# Designing a minibinder for peptide-methionine (R)-S-oxide reductase

Our target is peptide-methionine (R)-S-oxide reductase from Cicadomorpha.

Target sequence: MSDTKDKKSELKKRLTPLQYHVTQEKGTERAYSGKFYKCTDAGTYSCVVCDIPLFNSDTKFESHCGWPAFNDVLDQGKVKLTKDTSNGMIRTEVTCSNCGAHLGHVFNDGPPPKRKRFCINSASLNFHPANETQEKPN

Starting minibinder: GMTEQEAVDEFQRRMERREADPEVTRNAREDFEDFLRELLRRKGSLSEREARRIIRKQANRVFQQ

Here is the predicted structure of the unmutated complex.
């Protein structure tokens, strides 16, 4: 029977240490280090743990603050927002609603009109290019 | 007022006070240079008060996540 130890062990085998630290331990990747920080390719960003779609490249913008930034989520029901008072700050944590992976935080200082900045760790994301060829199932 | 170089230098000083990793500080400075150039291209100029507010905001964003 699978239990919490088996799930933790499976995730550690499947995820890199950084991906595990970010998604499972609420860690933060080093600023400017993430592979999606400067990514401008068209496509969809999904949860690295469960692969549900979270952000579209159309909502990505250059924040110049060290992490990928999005001004909106694909579907509000796909993320969970939780007040985070840790570290002497008041922030809003963003987690994947499907699997609970920590993604990052959202702030109200983004560009108009939405004024949102979803500040998201690259290590919490997979990327699916819009022009990637996929065989259509018959 | 404040020149572009003075703004970049002040941003870097703020980063160095809070971040011990020089690679993070170097990358932040380079990215801030690009940001500031783009902003000045669009707006033409910034007052010293505006520049200092932008420096504080951008440095804080690096440490907020």
């Amino acid at each position: 029977m699978s239990d919490t130890k088996d799930k933790k062990s499976e995730l550690k085998k499947r995820l890199t240490p950084l991906q595990y630290h970010v998604t499972q331990e609420k860690g933060t990747e080093r600023a400017y280090s993430g592979k999606f920080y400067k990514c401008t390719d068209a496509g969809t960003y999904s949860c690295v743990v469960c692969d549900i779609p979270l952000f579209n490249s159309d909502t990505k913008f250059e924040s110049h603050c060290g992490w990928p930034a999005f001004n909106d989520v694909l579907d509000q029901g796909k993320v969970k927002l939780t007040k985070d008072t840790s570290n002497g700050m008041i922030r809003t944590e963003v987690t994947c609603s499907n699997c609970g992976a920590h993604l990052g935080h959202v702030f109200n200082d983004g560009p108009p009109p939405k004024r949102k900045r979803f500040c998201i760790n690259s290590a919490s994301l997979n990327f699916h290019p819009a022009n990637e060829t996929q065989e259509k199932p018959n | 007022g404040m020149t572009e170089q003075e703004a970049v230098d002040e941003f870097q000083r703020r980063m160095e006070r809070r971040e011990a990793d020089p690679e993070v500080t170097r990358n932040a400075r380079e990215d801030f240079e690009d940001f500031l150039r783009e902003l000045l291209r669009r707006k033409g100029s910034l007052s010293e008060r505006e520049a200092r507010r932008i420096i504080r905001k951008q440095a804080n964003r690096v440490f907020q996540q």

Every structure here is computed, and the effect of each substitution is inferred from the modelled interface rather than measured.

1. We begin with E38R, in the binder's second helix, and computed binding goes down sharply. Binder E38 has no stable contact with the target, yet with arginine there the model cannot place the binder reliably. Reversing a charge could matter at a distance, but the contacts offer no explanation. The starting design remains our template, the best design so far and the one we build on.

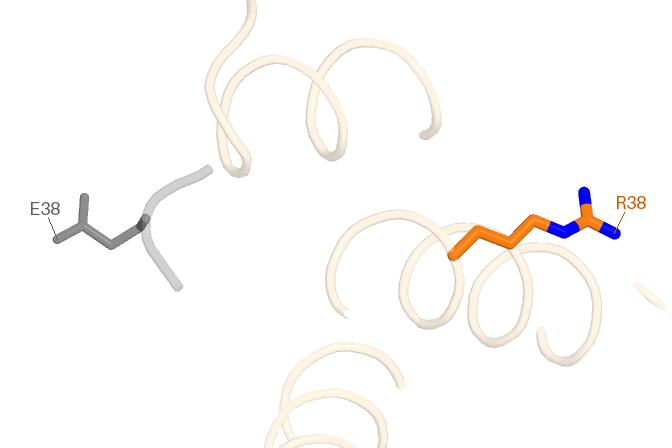
E38R overlaid on the template's pose, with the old side chain gray and the new one orange; target residues, blue in these close-ups, are too distant to appear here. Only one of the repeated predictions is pictured each time, with dashes for its possible hydrogen bonds; the discussion ignores those that don't recur across predictions.

2. With N27G, also in the second helix, computed binding is about unchanged. Binder N27 rests against target Y32, which glycine hardly reaches. Elsewhere, binder F63 picks up contacts with target A31, Y32 and C65, while binder Q58 loses a hydrogen bond and binder R61 a salt bridge. These shifts may cancel out, and we keep N27.

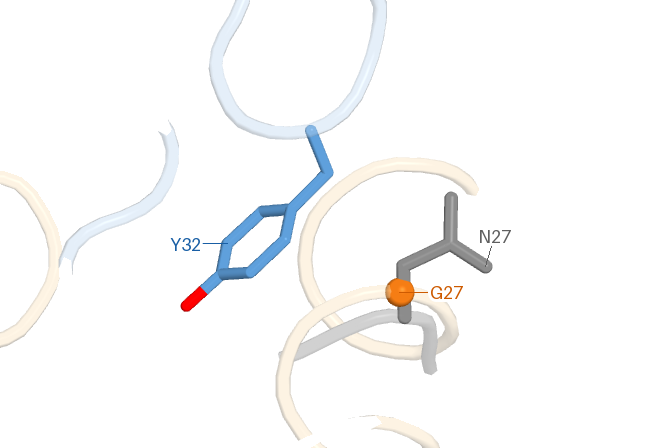
N27G beside target Y32.

3. Next comes D21Q, in the loop before the second helix, and this variant is far less likely to bind, by the model. Binder D21 forms a salt bridge with target R30. Glutamine is polar but uncharged, and the variant has no dependable docking position, which suggests that the charge pair helps anchor the binder. D21 stays.

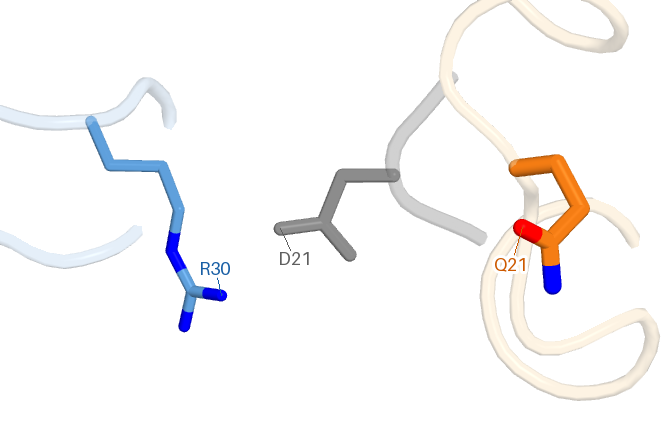
D21Q overlaid on the template's pose, with target R30.

4. In the third helix we try Q58Y, and computed binding drops steeply. Binder Q58 hydrogen-bonds to the backbone of target S63 and H64. With tyrosine, no convincing complex emerges. A bulky, rigid ring probably cannot stand in for a flexible amide so close to the target's main chain, and the template keeps its glutamine.

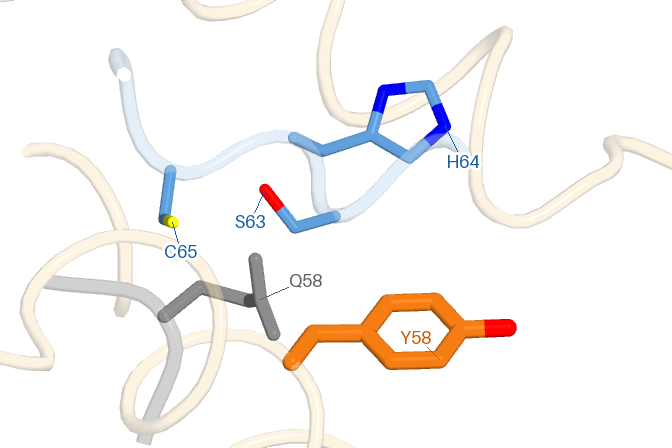
Q58Y overlaid on the template's pose, with target S63, H64 and C65.

5. At the end of the third helix we try Q64S, and computed binding goes up. Serine gives up the glutamine's hydrogen bond to target R117, but still lies against target F107 and bonds through its backbone to target R91. Other contacts appear, including binder V24 against target Y32 and a backbone hydrogen bond from binder D31 to target H64. The smaller side chain may let the binder settle more comfortably. This variant becomes the template.

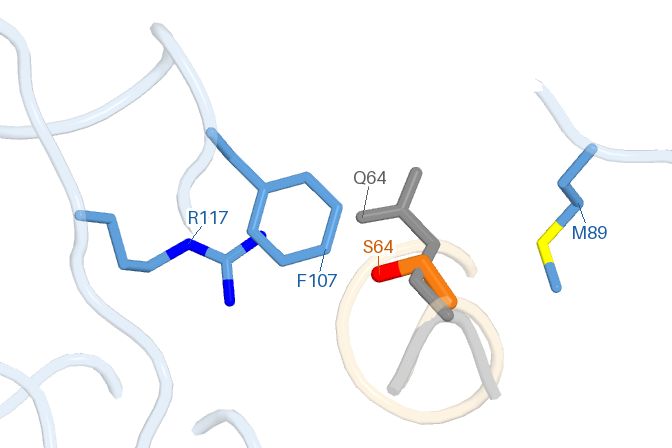
Q64S among target M89, F107 and R117.

6. Back in the second helix, F35Y leaves computed binding about level. Both rings lie against target H64, and the added hydroxyl finds no partner on the target. Binder R61 and Q65 lose some contact, to little apparent effect. We stay with F35.

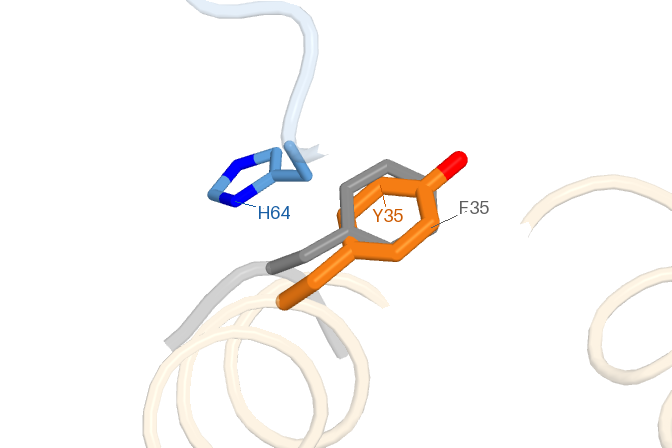
F35Y beside target H64.

7. E23R, near the start of that helix, makes the design much less likely to bind, by the model. Binder E23 only grazes target R30, yet the arginine variant has no well-defined placement. One plausible reading is that a positive charge repels R30 and disturbs its pairing with binder D21. The substitution is dropped.

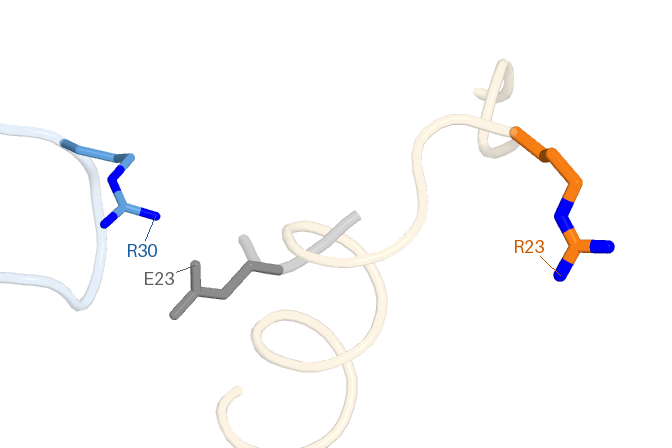
E23R overlaid on the template's pose, with target R30.

8. Now we change the second and third helices together, with V24Y+R61F, and computed binding falls a long way. In the template, binder V24 nestles against target R30 and Y32, while binder R61 lies along target C65 and R117 and forms a salt bridge with target D109. The model cannot settle on a complex for the variant. Either new ring might crowd the interface, and we cannot separate their effects. Neither is kept.

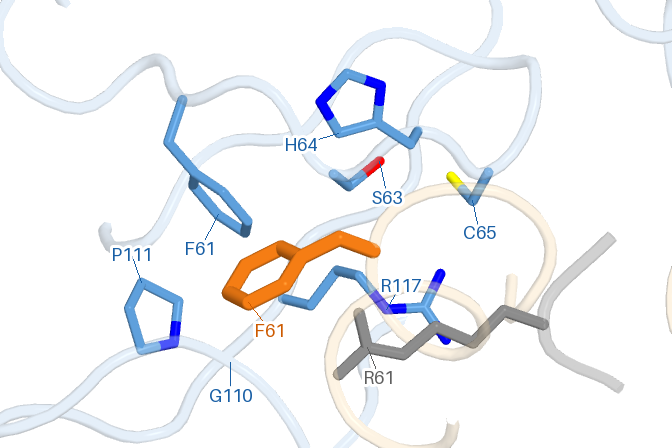
Binder R61F overlaid on the template's pose, with target F61, S63, H64, C65, G110, P111 and R117.

9. For D21M+E23A, where the loop meets the second helix, computed binding goes far down. The pair removes both acidic side chains near target R30, including its salt-bridge partner, and the binder's position becomes uncertain. We cannot divide the blame, but together with D21Q and E23R this suggests that R30 favors negative charge nearby. Both acids stay.

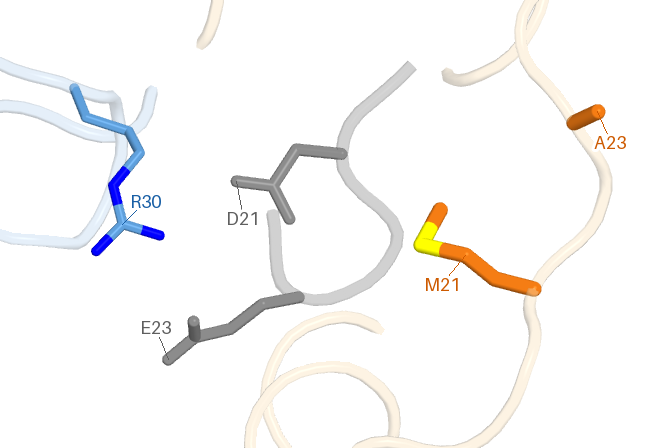
D21M+E23A overlaid on the template's pose, with target R30.

10. We return to the end of the third helix with S64L, and computed binding goes down. Leucine keeps the contact with target F107 and reaches target M89, but the backbone hydrogen bond to target R91 is gone, and the hydrogen bonds of neighboring binder Q65 rearrange. Extra hydrophobic contact apparently does not repay that disturbance. Serine, the smallest residue tried here, remains in the template.

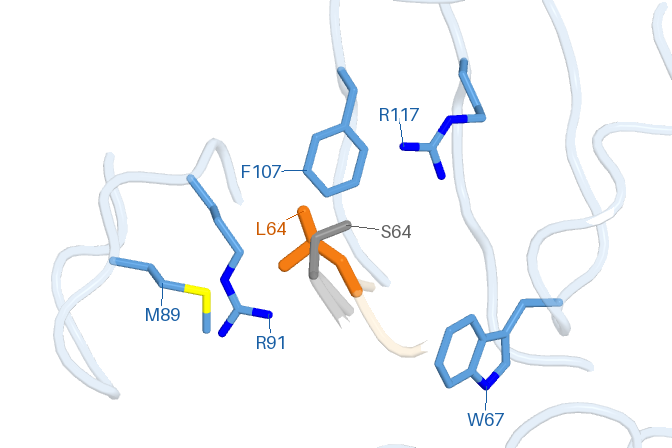
S64L among target W67, M89, R91, F107 and R117.

11. E38T+Q65W changes the second helix and the binder's C-terminal residue, and the model finds binding far less likely. Threonine removes a negative charge near target E62 and makes no lasting contact. Tryptophan retains the packing against target T28, W67 and C119 and adds G104, I120 and N121, but loses hydrogen bonds to target T28, H105 and C119. The ring may be too large, or the loss of binder E38 may be responsible. Either way, touching more residues is not enough, and we discard the pair.

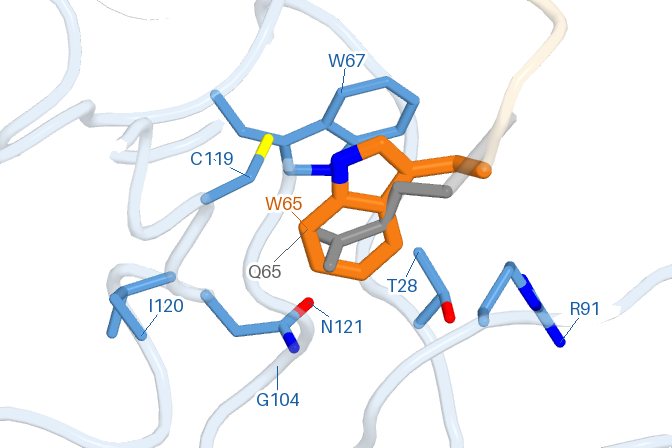
Q65W among target T28, W67, R91, G104, C119, I120 and N121.

12. With Q65A alone at that terminus, computed binding holds roughly steady. Alanine keeps only the contact with target W67 and the backbone hydrogen bond to target R91, while binder V62 now also reaches W67. The glutamine's other contacts therefore seem to bring little net benefit, perhaps because burying an amide costs it its bonds to water. The template is unchanged.

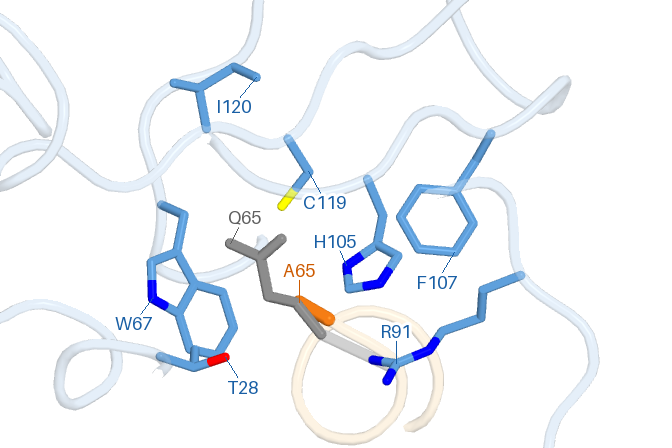
Q65A among target T28, W67, R91, H105, F107, C119 and I120.

13. F35N, in the second helix, gives a variant about as likely to bind as the template, by the model. Asparagine still touches target H64 and adds a hydrogen bond to it, with mixed gains and losses elsewhere. So an aromatic ring appears unnecessary here, although F35 is what we carry forward.

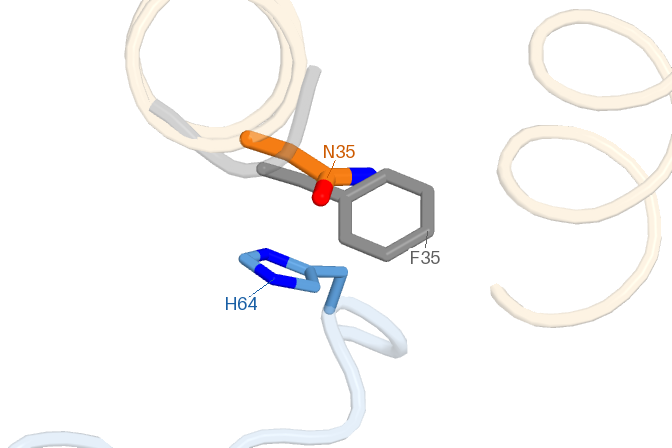
F35N beside target H64.

14. When we combine V24R+E38L in the second helix, computed binding drops heavily. Arginine replaces a compact side chain that sits against target R30 and Y32, leucine replaces the acid near target E62, and no reliable complex results. Repulsion from R30 is plausible, but every variant lacking binder E38 has also fared badly, so the cause stays open. We keep neither substitution.

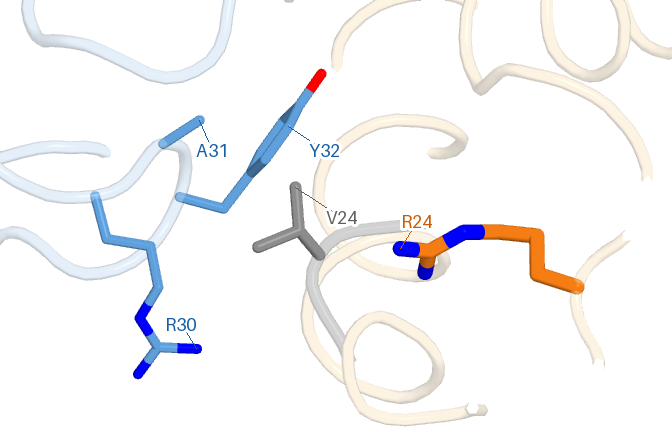
V24R overlaid on the template's pose, with target R30, A31 and Y32.

15. Near the C-terminus, F63M+Q65V sends computed binding sharply down. Binder F63 just brushes target M89, and methionine there has no consistent partner. Valine preserves the packing against target T28, W67 and C119 and the backbone bond to target R91, but loses the glutamine's other hydrogen bonds. Alanine loses those too without penalty, so valine's branched shape or the loss of the F63 ring seems a likelier cause. The template stands.

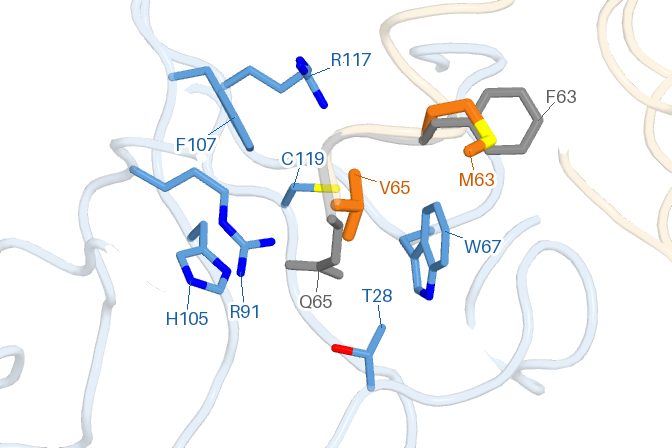
F63M+Q65V with target T28, W67, R91, H105, F107, R117 and C119.

16. With E23W+F35L, both in the second helix, the design is far less likely to bind, by the model. The template has an acid at the edge of target R30 and a ring against target H64, whereas the variant cannot be placed with any certainty. Since binder position 35 tolerates tyrosine and asparagine, suspicion leans toward E23W, though neither substitution is tested alone. Both are set aside.

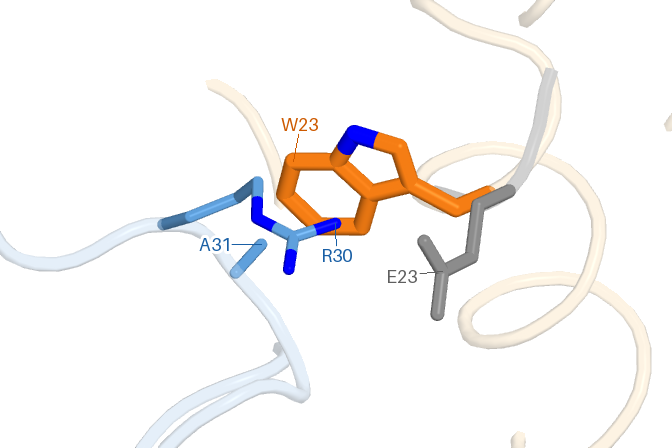
E23W overlaid on the template's pose, with target R30 and A31.

17. With R61K+V62I, both in the third helix, the design is more likely to bind, by the model. Lysine stays against target C65 and the similarly charged R117, but gives up the arginine's salt bridge and hydrogen bond to target D109. Isoleucine, like valine, touches target Y32 and C65, and its extra carbon may fill that space better. The contacts do not clearly explain the gain, and neither substitution can take the credit alone. Both enter the template.

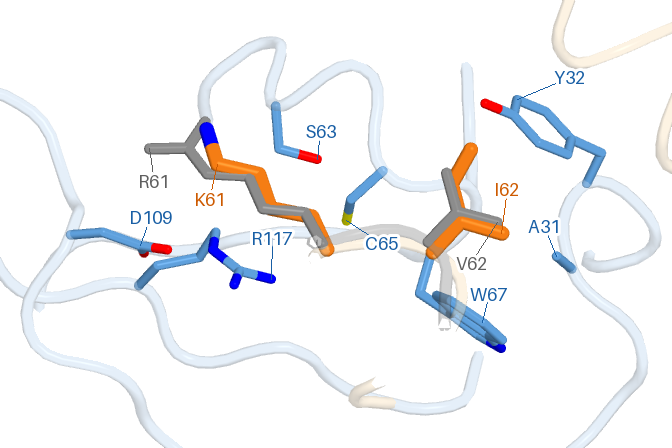
R61K+V62I with target A31, Y32, S63, C65, W67, D109 and R117.

18. At the C-terminus we now try Q65M, and computed binding goes up. In this template, binder Q65 touches target T28 and W67 and bonds through its backbone to target R91. Methionine keeps all of that, adds packing against target C119 and I120, and makes a backbone hydrogen bond to target T28. A flexible, unbranched, nonpolar side chain seems well suited to this pocket, and we keep it.

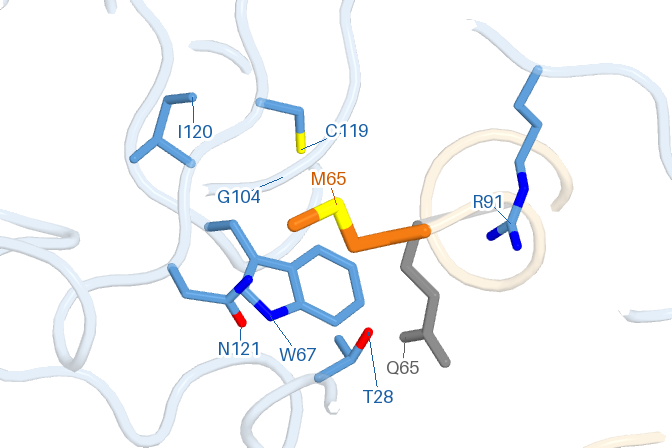
Q65M among target T28, W67, R91, G104, C119, I120 and N121.

The best design overall carries R61K+V62I+Q64S+Q65M. Its computed binding is far above that of the starting design, and its interface is predicted with confidence.

Final sequence: GMTEQEAVDEFQRRMERREADPEVTRNAREDFEDFLRELLRRKGSLSEREARRIIRKQANKIFSM

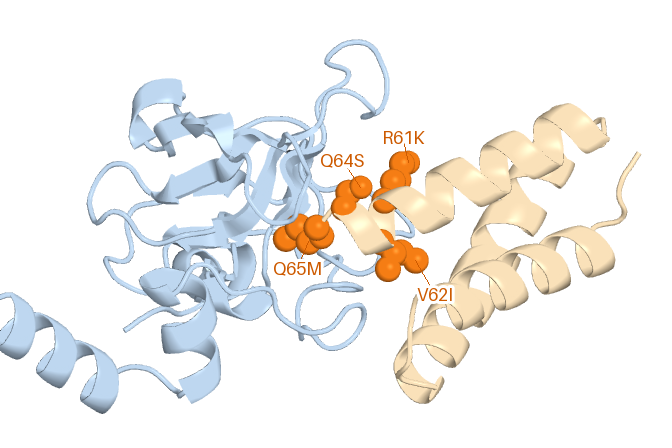
The whole final complex, with the target pale blue, the binder pale orange and the side chains that differ from the start as orange spheres.

So what does this target want? At the binder's C-terminal end, the predictions favor methionine at 65, reaching among target T28, W67, C119 and I120, and a small serine at 64 against target F107, with both backbones bonded to target R91. They also favor lysine at 61 together with isoleucine at 62, the latter lying against target Y32, C65 and W67. A salt bridge to target D109 appears dispensable.

Elsewhere, the predictions favor keeping binder D21 and E23 acidic near target R30, and binder Q58 as a hydrogen-bond partner for the backbone at target H64. Binder A28 and D31 sit against target Y32, and D31 also bonds to target Y37, K38 and H64, although neither binder position is varied here. There is some freedom at binder position 27, which accepts glycine, and at 35, where phenylalanine, tyrosine and asparagine serve about equally.

Among binder substitutions, the predictions argue against neutralizing D21, putting arginine at 23 or 38, tyrosine at 58, or leucine at 64. Large residues at 24, phenylalanine at 61, and tryptophan or valine at 65 also call for caution, though the evidence against them comes only from paired substitutions.